Nanobody variants against adenosylcobinamide kinase

The surface of adenosylcobinamide kinase that this nanobody covers is built from helices and loops, with a cluster of aromatic side chains alongside several acidic ones.

Target sequence: MHFVSGGAFQGKRKWVNAHYSFAHTPYSWYCAYENMFPFPHDETASVVVLEGIEHWIREYFFPYTDDEKEAIRSYMCAWKRWEQAGERTVVWIGCDIGQGIVPIDAHERAWRDMVGWTYQQLASICNRVDYVWCGINERIK

Starting binder sequence: QLQLVESGGGLVQAGGSMRLSCAASRNLDLNNVGWHRQAPGKQRELVAKIIPEFILYADSVKGRFTISRDNTKNTVYLQMNSLKVEDTAVYYCAAADPKLRIEYWGQGTQVTVSS

Backbone model:
């Protein structure tokens, strides 16, 4: 799988579109602000883009305990198995929310910590990791 | 304000079955609903939890307990089969509201498994 990270408004979506050149490949693009997180079992495309995992965590994995970590891990593993079962590619896009001032609100801190943990898991399970800054990627893995 | 009320607890013999119910005071538009338990002198532990599209069970109850949900009745169930003395605890219903950032807990119901 491929994990693409970077700050808000850094051009992650545009970079992924340019990198993969979707014009001739069946693909599905799931944005967390428009969609519930999808499951592999109904997916017919060859490339799946999962954009905004930090928002899905916020909306569906409260209260951010070890139980929710197990569910998130199971979700990532389900997509990894789907990718390995054929000529398929999964791309994760996540906003780097760990920079700046630590939130005063305990729930915002717990969310930030869960996203940080999730990104460490994605970086571990993905065979490629890129950081996008000002529309330019740096390949980390 | 959401209230959770457990029912169905009591005394049961080992190898027996029991069903717990958790009624919510209004529609559950909640993810992460489930059951926890606390035995005397122990910390509260997970029993079973529904996270949207996922069901988690503690290893100690897997294959014996089943969690289910009826949104039309605003009710969460725990079916407990093949009960053991070690299942003796106070069982708590819990739910989470991600929009309000609030966890709701019931008062608990006692389950006692005798040999």

Residues are numbered sequentially along each chain, not by an antibody scheme. Nothing here is measured in a lab: all structures and outcomes are computed predictions. Each variant is made from the current lead, initially the starting binder, and compared with it.

1. Problem: How would I102V, in CDR3, alter the binder's engagement with the target? Solution: Predicted engagement is about unchanged. Isoleucine and valine both only graze target F62, so the extra carbon probably matters little. Binder I51 loses its contact with target E68 at no evident cost. The current lead stays.

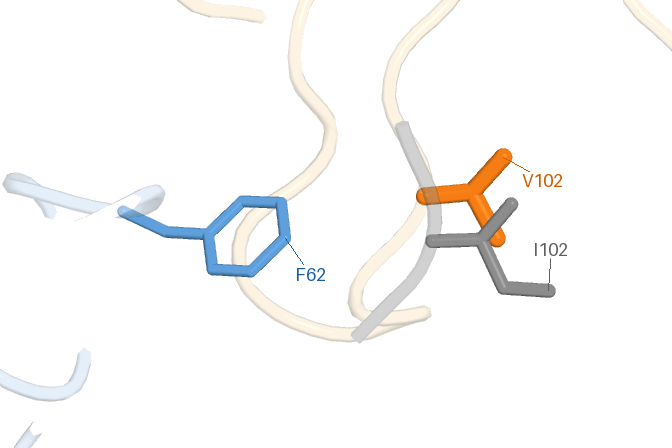
I102V beside target F62, with the old side chain gray, the new one orange and the target residue blue. Here and below, any dashes link polar atoms that lie close in one sampled model; the text goes by what most predictions agree on, which may be fewer bonds.

2. Problem: After I51R, in CDR2, does binding go down? Solution: Yes, predicted binding goes down. Binder I51 rests against target F61 and E68, while the arginine variant cannot be placed reliably. A long, charged side chain may fit poorly against the phenyl ring, even with an acid nearby. I51 is kept.

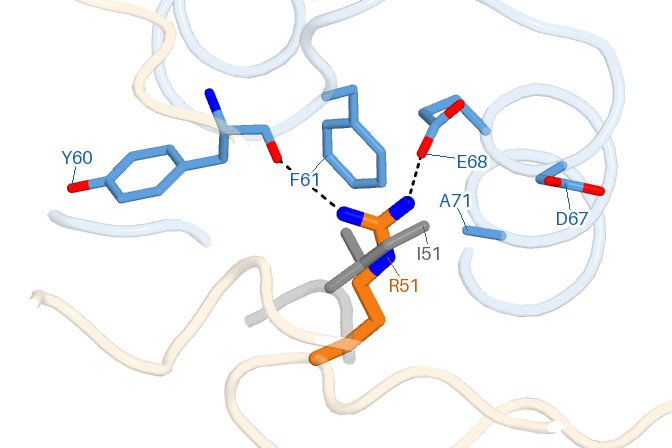
I51R among target Y60, F61, D67, E68 and A71.

3. Problem: What is R101I, in CDR3, likely to do to binding? Solution: It is predicted to enhance it. Arginine makes a salt bridge with target E108 and a hydrogen bond to Y64, but lies near the target's positive R58. Isoleucine gives up those bonds and retains the packing on target F62 and H107. Relief from charge repulsion plausibly outweighs the loss. This variant becomes the current lead.

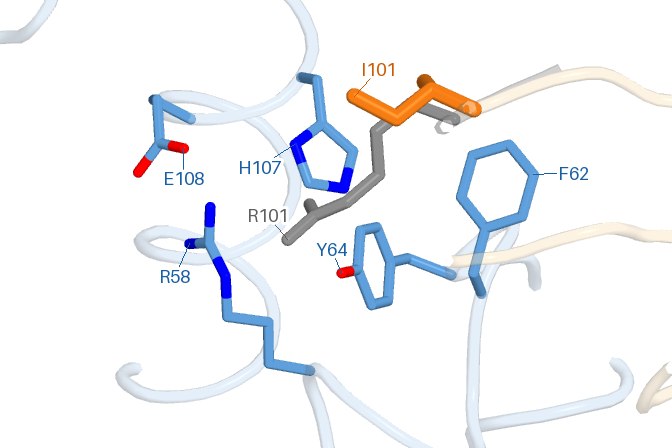
R101I with target R58, F62, Y64, H107 and E108.

4. Problem: Would L56S, in CDR2, help or hurt the interaction? Solution: It is predicted to hurt badly. Leucine lies against target D67 and E70, and with serine no dependable pose emerges. Even acidic side chains offer carbon atoms to pack against, and serine is probably too short to reach them. L56 stays.

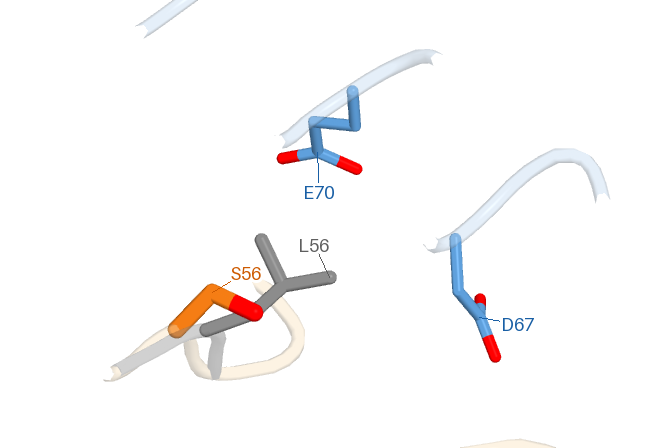
L56S laid onto the earlier design's pose, near target D67 and E70.

5. Problem: Up, down or flat: how does E103D, in CDR3, affect binding? Solution: Sharply down, in the prediction. Glutamate contacts target F62 and P63, whereas the aspartate variant's placement is uncertain. The charge is the same and the side chain is one methylene shorter, which suggests that reach matters here. E103 is retained.

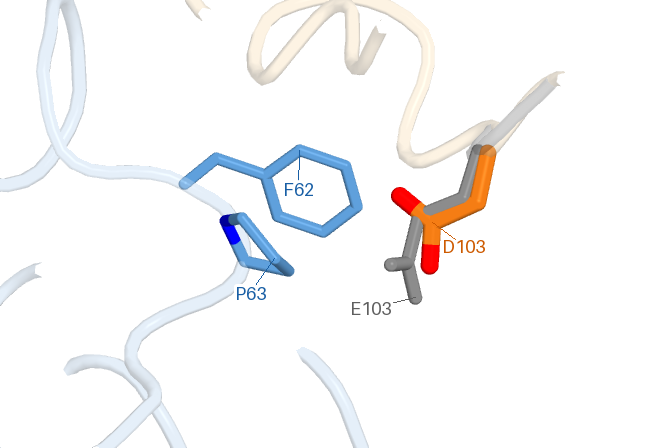
E103D overlaid on the earlier design's pose, with target F62 and P63.

6. Problem: Is the interaction likely to be reinforced by N32Y, in CDR1? Solution: No, it is predicted to be severely undermined. Asparagine hydrogen-bonds to the backbone of target F62 and to target E68. The tyrosine variant has no trustworthy pose, perhaps because a bulky ring cannot reproduce the small amide's bonding geometry. The change is dropped.

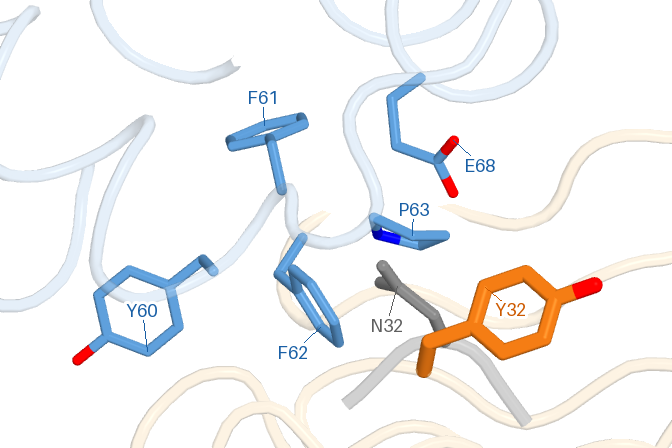
N32Y laid onto the earlier design's pose, among target Y60, F61, F62, P63 and E68.

7. Problem: How would N31E, in CDR1, alter engagement with the target? Solution: It greatly weakens predicted engagement. In the current lead, N31 touches target Y60 and hydrogen-bonds to the backbone of target E59. The variant's pose is unresolved, but glutamate lacks the amide's hydrogen-bond donor and would bring negative charge near that acidic residue. Either could explain the loss. N31 remains.

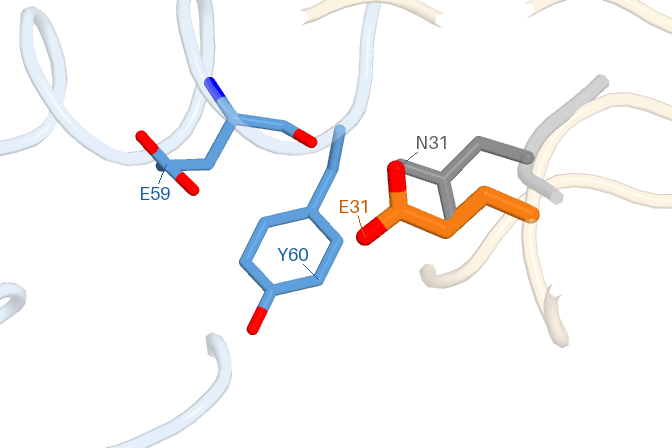
N31E overlaid on the earlier design's pose, beside target E59 and Y60.

8. Problem: After E53S, in CDR2, does binding go down? Solution: Yes, computed binding falls steeply. Glutamate leans on target M36 and F39, and the serine variant finds no convincing position. Both partners are nonpolar, so the loss of glutamate's carbon chain may matter more than the loss of its charge. E53 is kept.

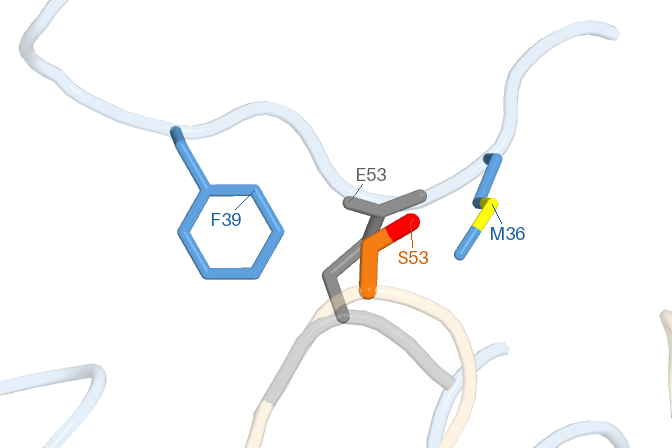
E53S next to target M36 and F39.

9. Problem: What is I101F, in CDR3, likely to do to binding? Solution: It is expected to diminish it. Isoleucine sits against target F62 and H107, while phenylalanine leaves the pose in doubt. Since isoleucine also outranks arginine, this site seems to suit a compact nonpolar group better than a large ring or a long cation. I101 stays.

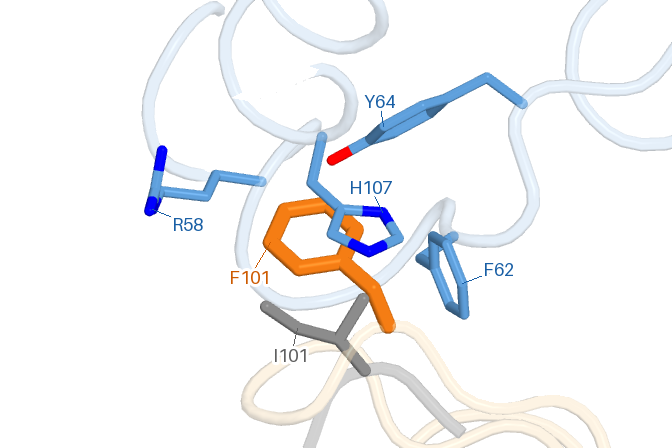
I101F with target R58, F62, Y64 and H107.

10. Problem: Would P52V, in CDR2, help or hurt the interaction? Solution: It is predicted to help greatly. In the current lead, proline touches only target M36. Valine keeps that contact and also reaches target F37 and Y60. Its branched side chain probably fills this aromatic patch more fully, and removing proline's backbone constraint may contribute. This variant becomes the current lead, carrying P52V+R101I.

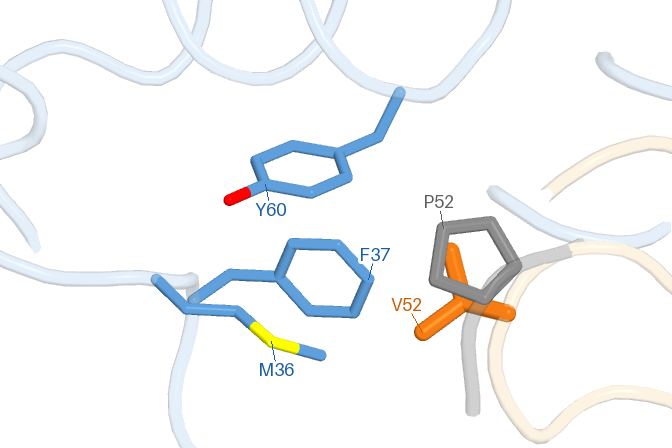
P52V beside target M36, F37 and Y60.

11. Problem: Up, down or flat: how does E53M, in CDR2, affect binding? Solution: About flat, as modelled. Glutamate now contacts target F39. Methionine contacts both F39 and F37, and binder I51 picks up target A71, yet these additions bring no clear gain. Together with the serine result, this suggests that position 53 needs length more than charge. The change is not carried forward.

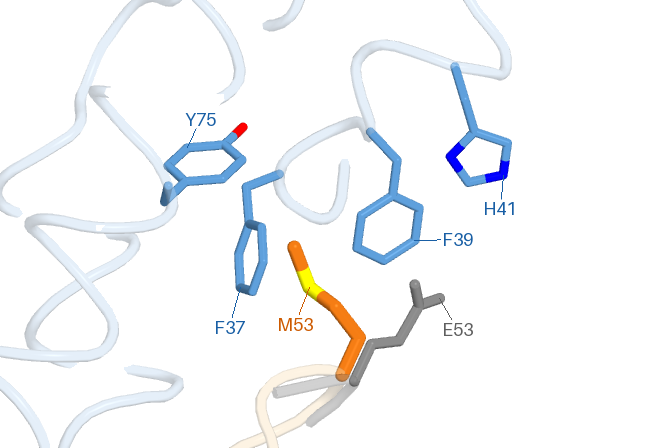
E53M among target F37, F39, H41 and Y75.

12. Problem: Is the interaction likely to be reinforced by K49D, in CDR2? Solution: No, the predicted interaction is much weaker. Lysine lies along target D67 and forms salt bridges with both D67 and E68. The aspartate variant cannot be positioned with confidence, but reversing the charge presumably turns attraction to this acidic pair into repulsion. K49 is retained.

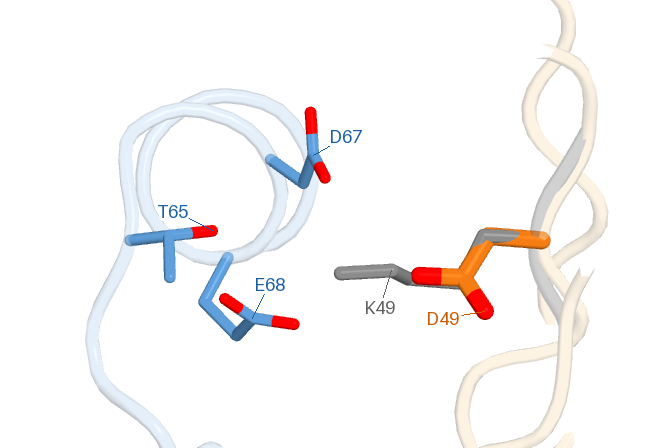
K49D laid onto the earlier design's pose, near target T65, D67 and E68.

13. Problem: How would P98K, in CDR3, alter engagement with the target? Solution: It weakens predicted engagement. Lysine preserves proline's packing on target E59 and F62 and adds a salt bridge to E59, while binder I51 gains target A71. These contacts do not explain the decline. One possibility is that proline's rigidity holds the loop in a useful shape. P98 stays.

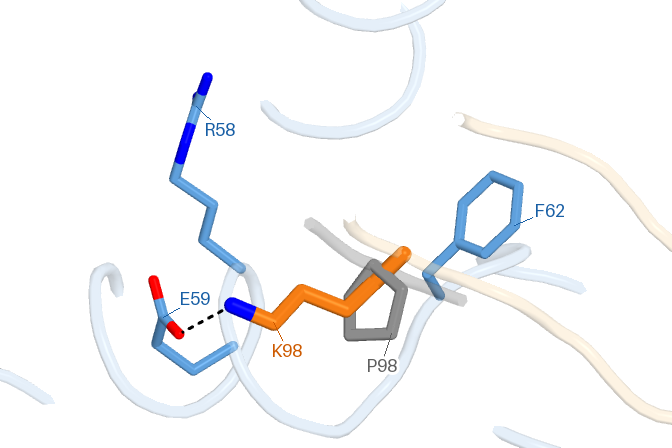
P98K with target R58, E59 and F62.

14. Problem: After F54I, in CDR2, does binding go down? Solution: No, predicted binding goes up instead. Isoleucine keeps phenylalanine's contacts with target F37, F39, A71 and Y75 and adds F61. Binder E53 gains a hydrogen bond to target H41 and binder L56 reaches target A71, although binder K49 loses its salt bridge with target D67. The smaller, branched side chain may let the loop settle more snugly among the rings. This variant becomes the current lead.

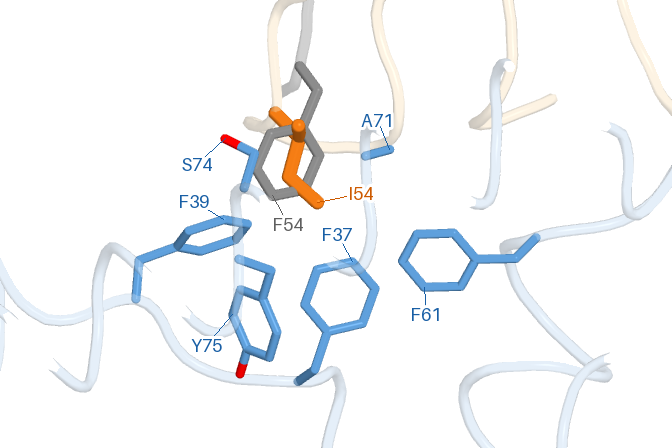
F54I among target F37, F39, F61, A71, S74 and Y75.

15. Problem: What is N31M, in CDR1, likely to do to binding? Solution: It is predicted to diminish it. Asparagine rests on target Y60, whereas methionine makes no lasting contact. Binder N32 trades its hydrogen bond to target E68 for one to the Y60 backbone, and binder I54 loses target Y75. Renewed contacts from binder K49 and L56 to target D67 apparently do not compensate. As with glutamate, a longer side chain seems to suit this spot less than the small amide. N31 is kept.

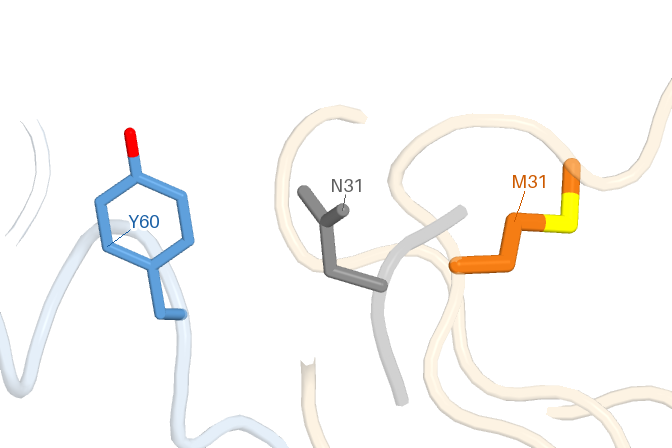
N31M beside target Y60.

The best design overall carries P52V+F54I+R101I. It ranks far above the starting binder, and its interface is predicted with confidence.

Final binder sequence: QLQLVESGGGLVQAGGSMRLSCAASRNLDLNNVGWHRQAPGKQRELVAKIIVEIILYADSVKGRFTISRDNTKNTVYLQMNSLKVEDTAVYYCAAADPKLIIEYWGQGTQVTVSS

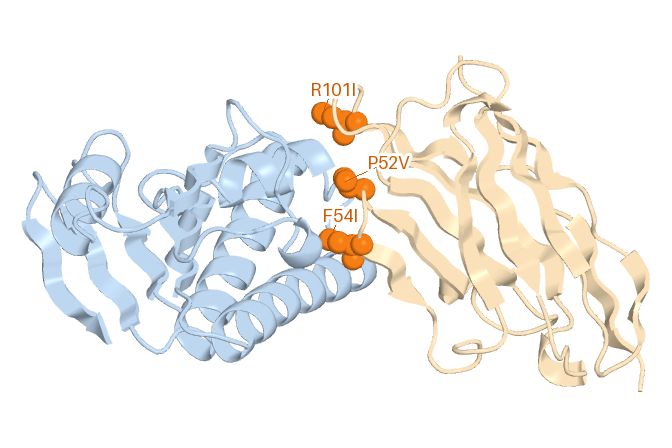
The whole final complex, with the target pale blue, the binder pale orange and the side chains of P52V+F54I+R101I as orange spheres.

The predictions favor compact nonpolar side chains against this target's aromatic surface. In CDR2, binder I51, V52 and I54 together cover target M36, F37, F39, Y60, F61 and Y75. In CDR3, binder A96, P98 and I101 gather around target F62. Other binder positions appear to need reach: glutamate or methionine at 53, leucine at 56 and glutamate at 103. The favored polar groups are small amides at binder 31 and 32 and a positive K49 facing target D67 and E68.

The same predictions argue against shortening binder residues 53, 56 or 103, enlarging 31 or 32, or putting an acid at 49. They also disfavor arginine at 51 or 101, lysine at 98, and phenylalanine in place of isoleucine at 54 or 101. Although the target is rich in rings and acids, an extra ring or salt bridge does not by itself improve predicted binding, and the size and shape of each side chain seem to count at least as much.